Biochemist: What is the target?

Structural biologist: A nucleotidyltransferase domain protein from an unclassified Limnohabitans, possibly just one domain of it. The site spans helices, strands and loops, mixing hydrophobic and charged side chains. Every structure and effect here is predicted, and none comes from a binding measurement.

Biochemist: The target sequence is: MSVTELTLVQSILNTWLPSHEVRMFGSRARGKPKPYSDLDLVIMGDTPLPLSTLGQLQDAFANSDLPWRVDVVDWASTSPEFQSHIADHSVHISDW

The starting binder, an 89-residue minibinder, is: MKIAKKFIKRAIKSVKYLKKIRDYEELLNKLRWEFKREFTKEAAKLADKMSEKENELLRKALPLLSMVKPGSNLDYIIEELENLEKEAN

In silico complex, binder last:
């Protein structure tokens, strides 16, 4: 991920989720992405995000100039199985 | 030359088949992303017209859609979605 691409991701996240911790997981976090692998993000928190917020965030990424798809997951709505999987393989976005 | 032509034709068929398999993972990722995007878009439009319980059920379905990846256990994901459907009945 280029600096320009990371800056765009952070700009979109700051617009809609200025106070949330965001982590990357999936193939990019494991260091084995294919050239156009999805960017998989998990929004950390104890309170479920409104569907309207998730929709706005998804639309912002889909309409951006990013060359790959962005998938956003709300941690507060995940199962223990999902949480166990990403706990071992996630990276805080501020550390990308 | 007839023997060689048969071998080369079989090789071409095999490579076309392998190309189709190689593209499967990207097709799965793309379709999953598109299905989730449309689900989320429609759910967001209806959020104010649904109860809090309905909103909760749809929020729980979204991570299950994100679990769909090459090699994932689709039967498990379907079972979890079916459990959410039972809560909606």
């Amino acid at each position: 991920m280029s600096v320009t691409e990371l800056t765009l991701v952070q700009s979109i996240l700051n617009t809609w989720l200025p106070s949330h911790e965001v982590r990357m997981f999936g193939s990019r976090a494991r260091g084995k992405p294919k050239p156009y692998s999805d960017l998989d993000l998990v929004i950390m928190g104890d309170t479920p995000l409104p569907l309207s917020t998730l929709g706005q965030l998804q639309d912002a990424f889909a309409n951006s100039d990013l060359p790959w798809r962005v998938d956003v997951v709300d941690w507060a709505s995940t199962s223990p199985e999902f949480q166990s999987h990403i706990a071992d393989h996630s990276v805080h976005i501020s550390d990308w | 030359m007839k023997i060689a032509k048969k071998f080369i034709k079989r090789a071409i068929k095999s490579v076309k088949y392998l190309k189709k398999i190689r593209d499967y993972e990207e097709l799965l990722n793309k379709l999953r992303w598109e299905f989730k995007r449309e689900f989320t878009k429609e759910a967001a439009k209806l959020a104010d017209k649904m109860s809090e319980k309905e909103n909760e059920l749809l929020r729980k379905a979204l991570p299950l859609l994100s679990m769909v990846k090459p090699g994932s256990n689709l039967d498990y994901i379907i079972e979890e979605l079916e459990n959410l459907e039972k809560e909606a009945n």

Each step alters the baseline, the best design so far. Does binding survive changing the binder's Arg32 to His and Trp33 to Tyr?

Structural biologist: It is predicted to weaken. In helix 2, Arg32 forms salt bridges with the target's Asp38 and Asp71, which the shorter, mostly neutral His loses. Tyr33 keeps Trp's contact with target Arg69 and its hydrogen bond to the Val70 backbone, but no longer reaches Ala62. Either substitution could be responsible.

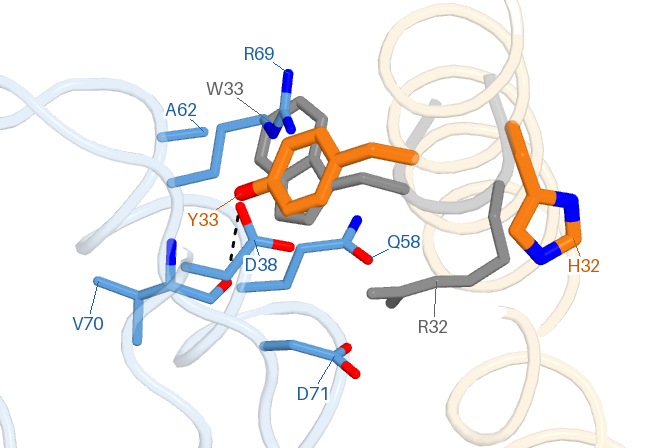
Arg32 to His and Trp33 to Tyr near target Asp38, Arg69 and Asp71, with old side chains gray, new ones orange and target residues blue. In every panel, a dashed line is a polar contact in that particular model; some don't hold up in repeat predictions, and the text doesn't count them.

Biochemist: Does Asn29 to Ala, also in helix 2, leave binding unchanged?

Structural biologist: No, predicted binding goes down. Both side chains only graze the target's Asp38 and Arg69, so the contacts offer little explanation. A polar amide may suit these charged neighbors better than a methyl group.

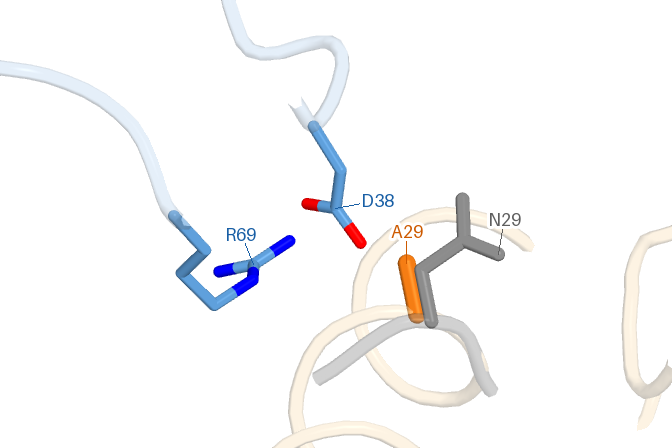
Asn29 to Ala, with target Asp38 and Arg69.

Biochemist: If we change Asn55 to Gln in helix 3, do we lose affinity?

Structural biologist: No, predicted affinity is about the same. Either amide rests against the target's Leu51, so the extra methylene seems tolerated. Binder Pro63 also picks up target Phe82, without clear benefit, and the baseline keeps Asn.

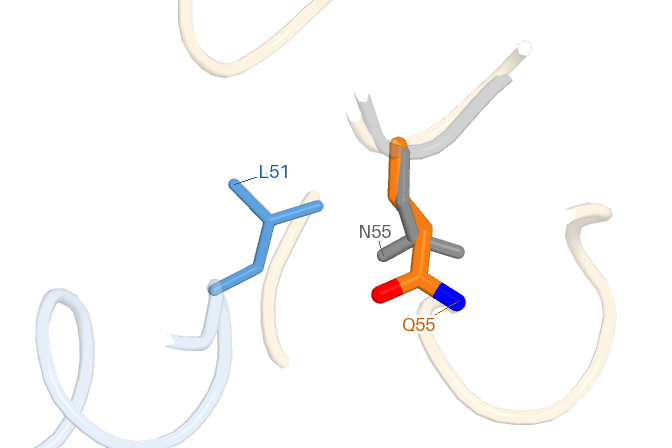
Asn55 to Gln, with target Leu51.

Biochemist: Does binding come through Leu58 to Phe intact?

Structural biologist: No, it weakens in the prediction. This helix 3 position lies against the target's Leu51 before and after. Perhaps a rigid aromatic ring fits there less comfortably than a branched aliphatic chain.

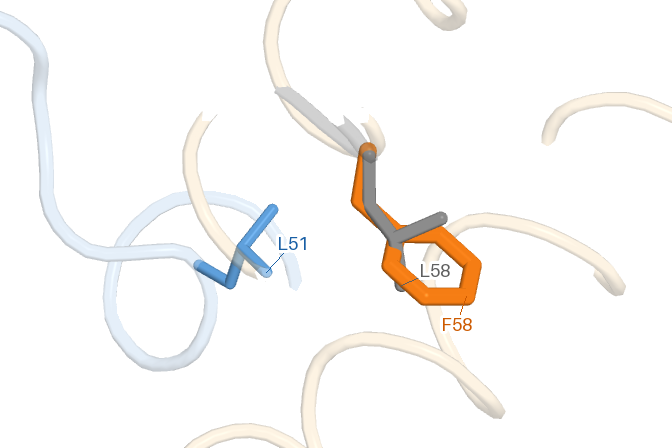
Leu58 to Phe, with target Leu51.

Biochemist: Is binding unchanged by Lys36 to Gln together with Met67 to Gly?

Structural biologist: No, predicted binding drops sharply, and the binder cannot be placed reliably. In the baseline, Lys36 pairs with the target's Asp71 and hydrogen-bonds to the Val72 backbone, while Met67 covers target Phe82. Gln has no charge, and Gly has no side chain and can destabilize a helix. I can't apportion the loss between them.

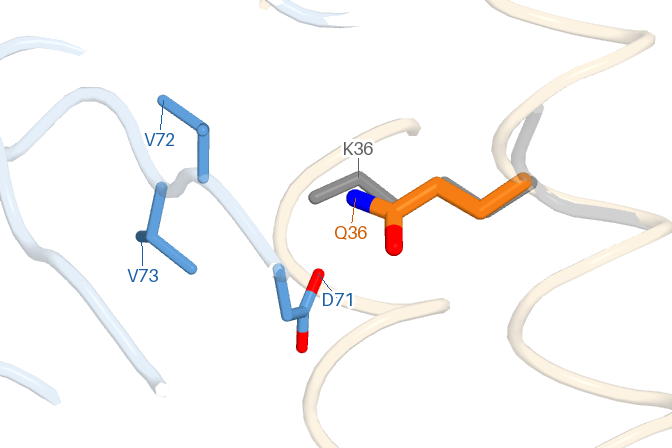
Lys36 to Gln, with target Asp71, Val72 and Val73.

Biochemist: Does Leu58 to Glu cost us affinity?

Structural biologist: Yes, predicted affinity falls steeply, and no trustworthy binding arrangement emerges. A carboxylate replaces the hydrocarbon beside the target's Leu51, where it would probably be poorly hydrated. Given the Phe result, this spot seems to care about both shape and hydrophobicity.

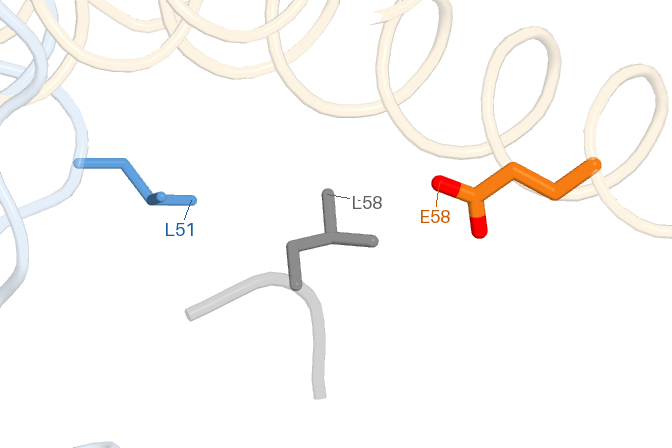
Leu58 to Glu, laid onto the baseline's pose, with target Leu51.

Biochemist: Does binding survive Ala44 to Ile, in helix 2?

Structural biologist: It is predicted to weaken greatly. Ala only skims the target's Leu51, Ser52 and Gly55, whereas Ile presses against Leu51 and Ser52. Binder Thr40 loses target Leu54, and binder Arg37 leaves Gln58 and Ala62 for a salt bridge with Asp59. I infer that the added bulk displaces the helix.

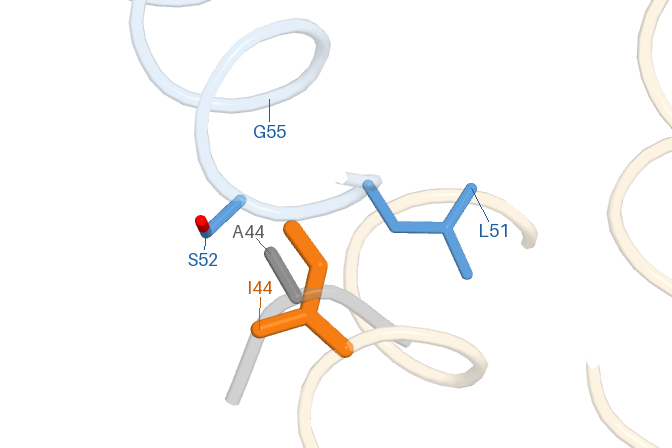
Ala44 to Ile, with target Leu51, Ser52 and Gly55.

Biochemist: Does Glu25 to Asp leave binding unchanged?

Structural biologist: No, predicted binding goes up, and this becomes the baseline. Glu25, in helix 2, forms a salt bridge with the target's Lys34, while the shorter Asp has no lasting target partner. The contacts don't explain the gain, though that bridge appears dispensable.

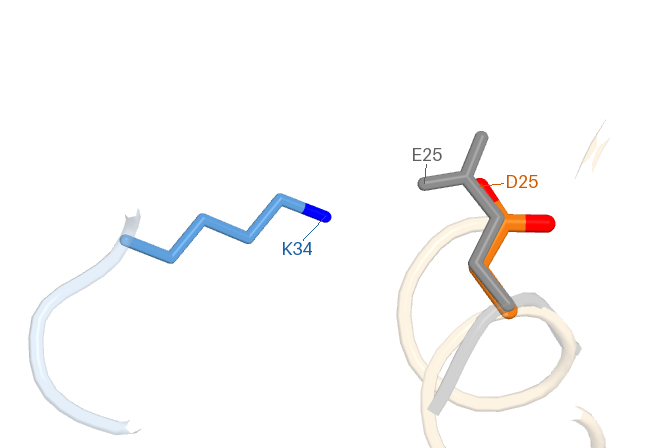
Glu25 to Asp, with target Lys34.

Biochemist: If we combine Asn55 to Gln with Met67 to Arg, do we lose affinity?

Structural biologist: Yes, predicted affinity falls a long way. Gln55 still touches the target's Leu51. Arg67, in helix 3, keeps target Phe82 and adds a salt bridge to Glu81, but binder Tyr76 loses its hydrogen bond and packing with that glutamate. Gln55 alone was neutral on the earlier baseline, yet that doesn't establish Arg67 as the cause.

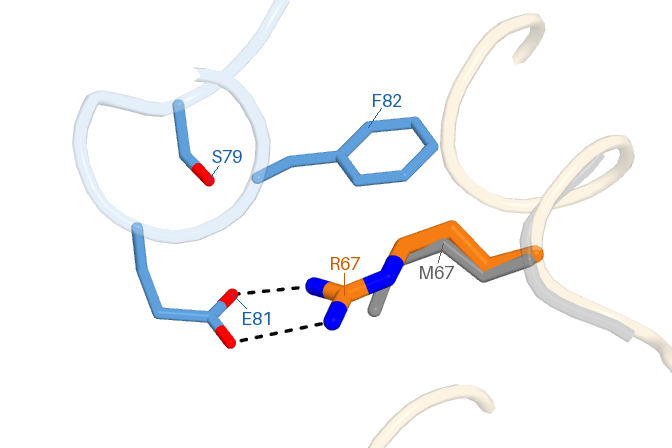
Met67 to Arg, with target Ser79, Glu81 and Phe82.

Biochemist: Does binding stay intact with Met50 to Phe, in a binder loop?

Structural biologist: No, it is expected to weaken. Both residues merely brush the target's Leu51, so the ring adds no real packing. Binder Tyr76 loses its packing against target Glu81, but the link to this substitution is unclear.

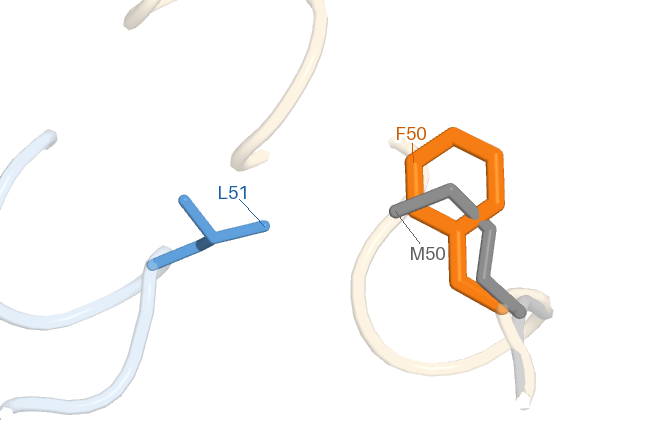
Met50 to Phe, with target Leu51.

Biochemist: Do Tyr24 to Asn and Met67 to Arg together leave binding unchanged?

Structural biologist: No, computed binding improves, and both enter the baseline. Loop position 24 has no persistent target contact either way. Arg67 again lies against the target's Phe82 and pairs with Glu81, which suits its long chain and charged tip, and binder Pro63 gains Phe82.

Helix 2 rearranges too. Binder Asn29 gains a backbone hydrogen bond with target Arg69, while binder Glu26 loses its bridge to that arginine and binder Arg32 comes close to it, despite their like charges. Binder Trp33 loses target Ala62 and its Val70 hydrogen bond. Since Arg67 fared badly alongside Gln55, context evidently matters, and neither substitution earns sole credit.

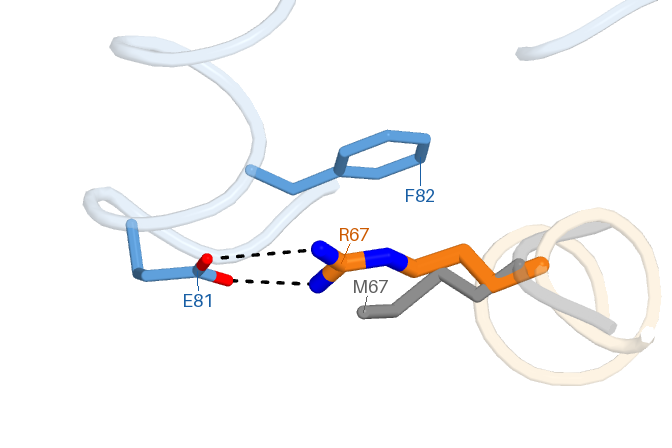
Met67 to Arg, with target Glu81 and Phe82.

Biochemist: If we change Lys36 to Arg and Arg37 to Lys, do we lose affinity?

Structural biologist: No, predicted affinity is essentially kept, and the baseline stays. Arg36 retains the target's Asp71 and the Val72 backbone, while Lys37 retains the packing and backbone hydrogen bond with target Gln58. Either long, positive side chain seems to serve, at least in this exchange.

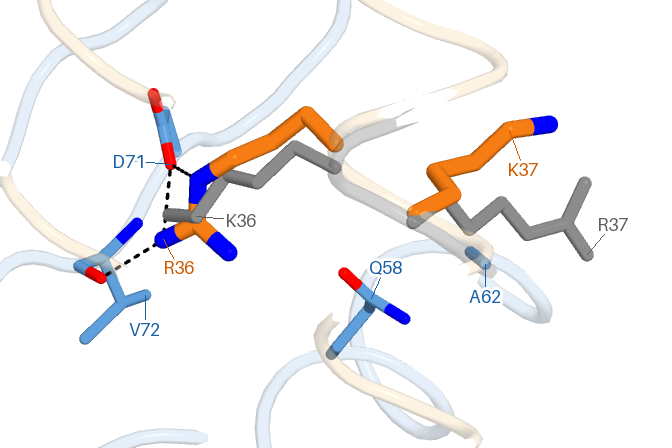
Lys36 to Arg and Arg37 to Lys, with target Gln58, Asp71 and Val72.

Biochemist: Does binding survive Arg59 to His with Leu62 to Ile, both in helix 3?

Structural biologist: It weakens severely in the prediction. His59 keeps Arg's contacts with the target's Pro48 and Leu51 and adds hydrogen bonds to Ser77 and the Leu49 backbone. Ile62 settles against target Leu54, which Leu only grazed. However, binder Ala43 and Leu58 both lose target Leu51, which may outweigh the new contacts.

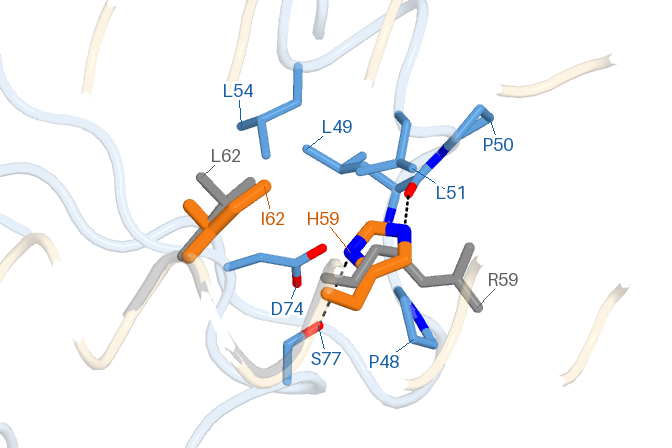
Arg59 to His and Leu62 to Ile, with target Pro48, Leu49, Leu51, Leu54 and Ser77.

Biochemist: Is binding unchanged by Lys60 to Met?

Structural biologist: Yes, roughly unchanged in the model, so the baseline keeps Lys. Either residue sits on helix 3 at the fringe of the target's Ser77, where charge seems unimportant. Contacts shift elsewhere, with binder Trp33 regaining target Ala62 and the Val70 hydrogen bond, to no net advantage.

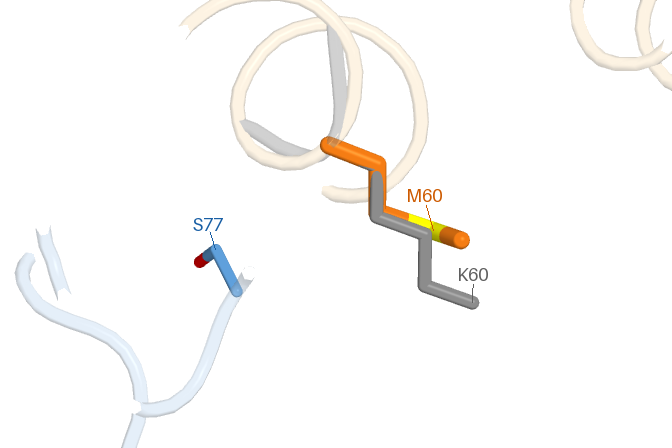
Lys60 to Met, with target Ser77.

Biochemist: Do Arg67 to Ile and Lys69 to Glu cost us affinity?

Structural biologist: Yes, predicted affinity falls. The shorter, uncharged Ile67 loses both Glu81 and Phe82 on the target. Reversing the charge at binder loop position 69 trades a salt bridge with target Asp40 for one with Arg30, and binder Arg32 takes over Asp40. Those replacements apparently don't compensate, though either substitution may contribute to the decline.

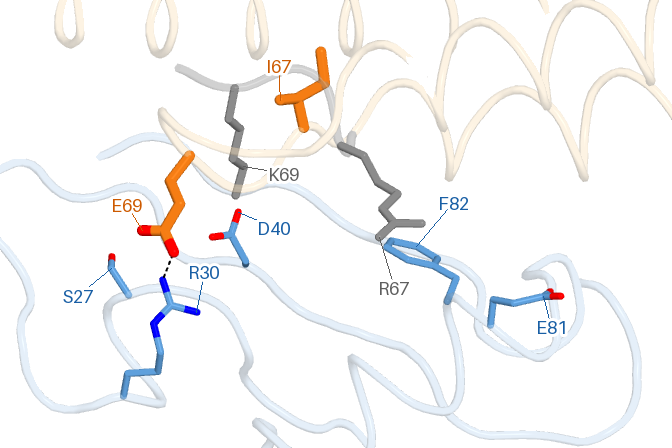
Arg67 to Ile and Lys69 to Glu, with target Arg30, Asp40, Glu81 and Phe82.

Biochemist: Does binding remain intact with Ala43 to His and Ala44 to Leu?

Structural biologist: No, it is predicted to be much weaker. His43 keeps Ala's contact with the target's Leu51, and Leu44 pushes against Leu51 and Ser52. Binder Arg37 turns to target Asp59, as it did with Ile44, and binder Lys36 loses its hydrogen bond to the Val72 backbone. Crowding is plausible, although His43 is not tested alone.

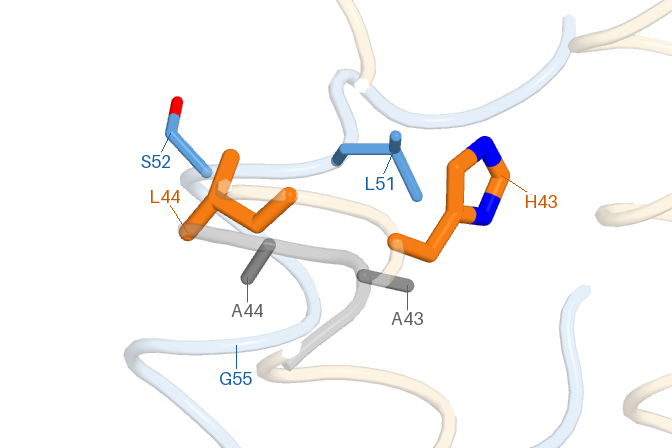
Ala43 to His and Ala44 to Leu, with target Leu51, Ser52 and Gly55.

Biochemist: Do Ala44 to Ile and Leu62 to Trp leave binding unchanged?

Structural biologist: No, predicted binding goes down. Ile44 now meets the target's Gly55 and Gln56. Where Leu62 made only glancing contact, Trp spreads across target Leu51, Leu54, Gly55, Gln58 and Val73 and hydrogen-bonds to the Val72 backbone, while binder Lys36 loses its own bond there. The decline is milder than with Ile44 alone, but the baselines differ, so Trp's value remains uncertain.

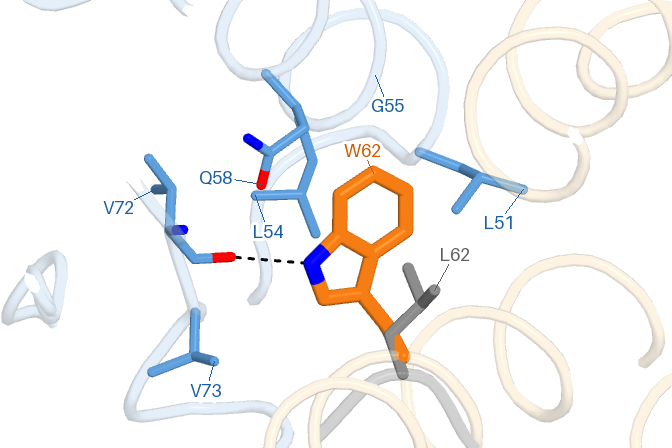
Leu62 to Trp, with target Leu51, Leu54, Gly55, Gln58, Val72 and Val73.

Biochemist: Which design is best overall?

Structural biologist: The one carrying Tyr24 to Asn, Glu25 to Asp and Met67 to Arg. It is predicted to bind far better than the start, with a confidently modelled interface.

Its sequence is: MKIAKKFIKRAIKSVKYLKKIRDNDELLNKLRWEFKREFTKEAAKLADKMSEKENELLRKALPLLSRVKPGSNLDYIIEELENLEKEAN

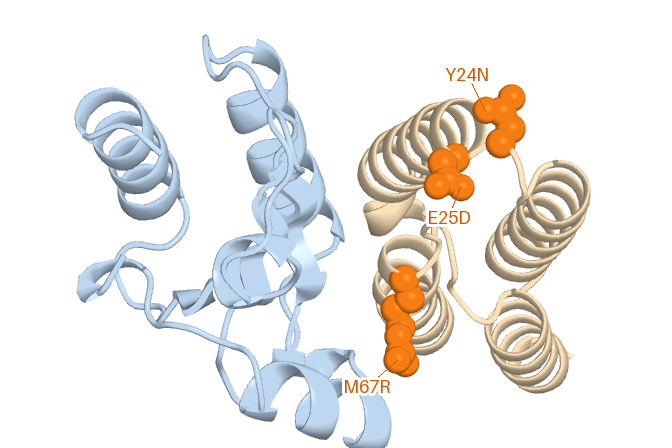
The final complex, with the target pale blue, the binder pale orange and side chains that differ from the start as orange spheres.

Biochemist: What does this target want from a binder?

Structural biologist: The predictions favor positive side chains facing its acidic patch: binder Arg32 at target Asp38, Lys or Arg at binder 36 for Asp71 and the Val72 backbone, and binder Lys69 at Asp40. Binder Trp33 lies over target Arg69, Val70 and Asp71, with the polar Asn29 nearby, and a long basic residue at binder 37 meets Gln58. At the target's Glu81 and Phe82, binder Arg67 supplies both charge and packing, though its benefit appears only together with Asn24. Much of this rests on paired substitutions.

Around the target's Leu51, the predictions favor a close fit, with Leu at binder 58, Ala at 43 and especially 44, and an amide tolerated at 55. Away from that core, they prefer Asp to Glu at binder 25, for reasons the contacts leave open. They argue against bulk at binder 44, an acid or a phenyl ring at 58, and removing the positive charges that face the target's acids. Above all, they caution against adding contacts that dislodge existing ones.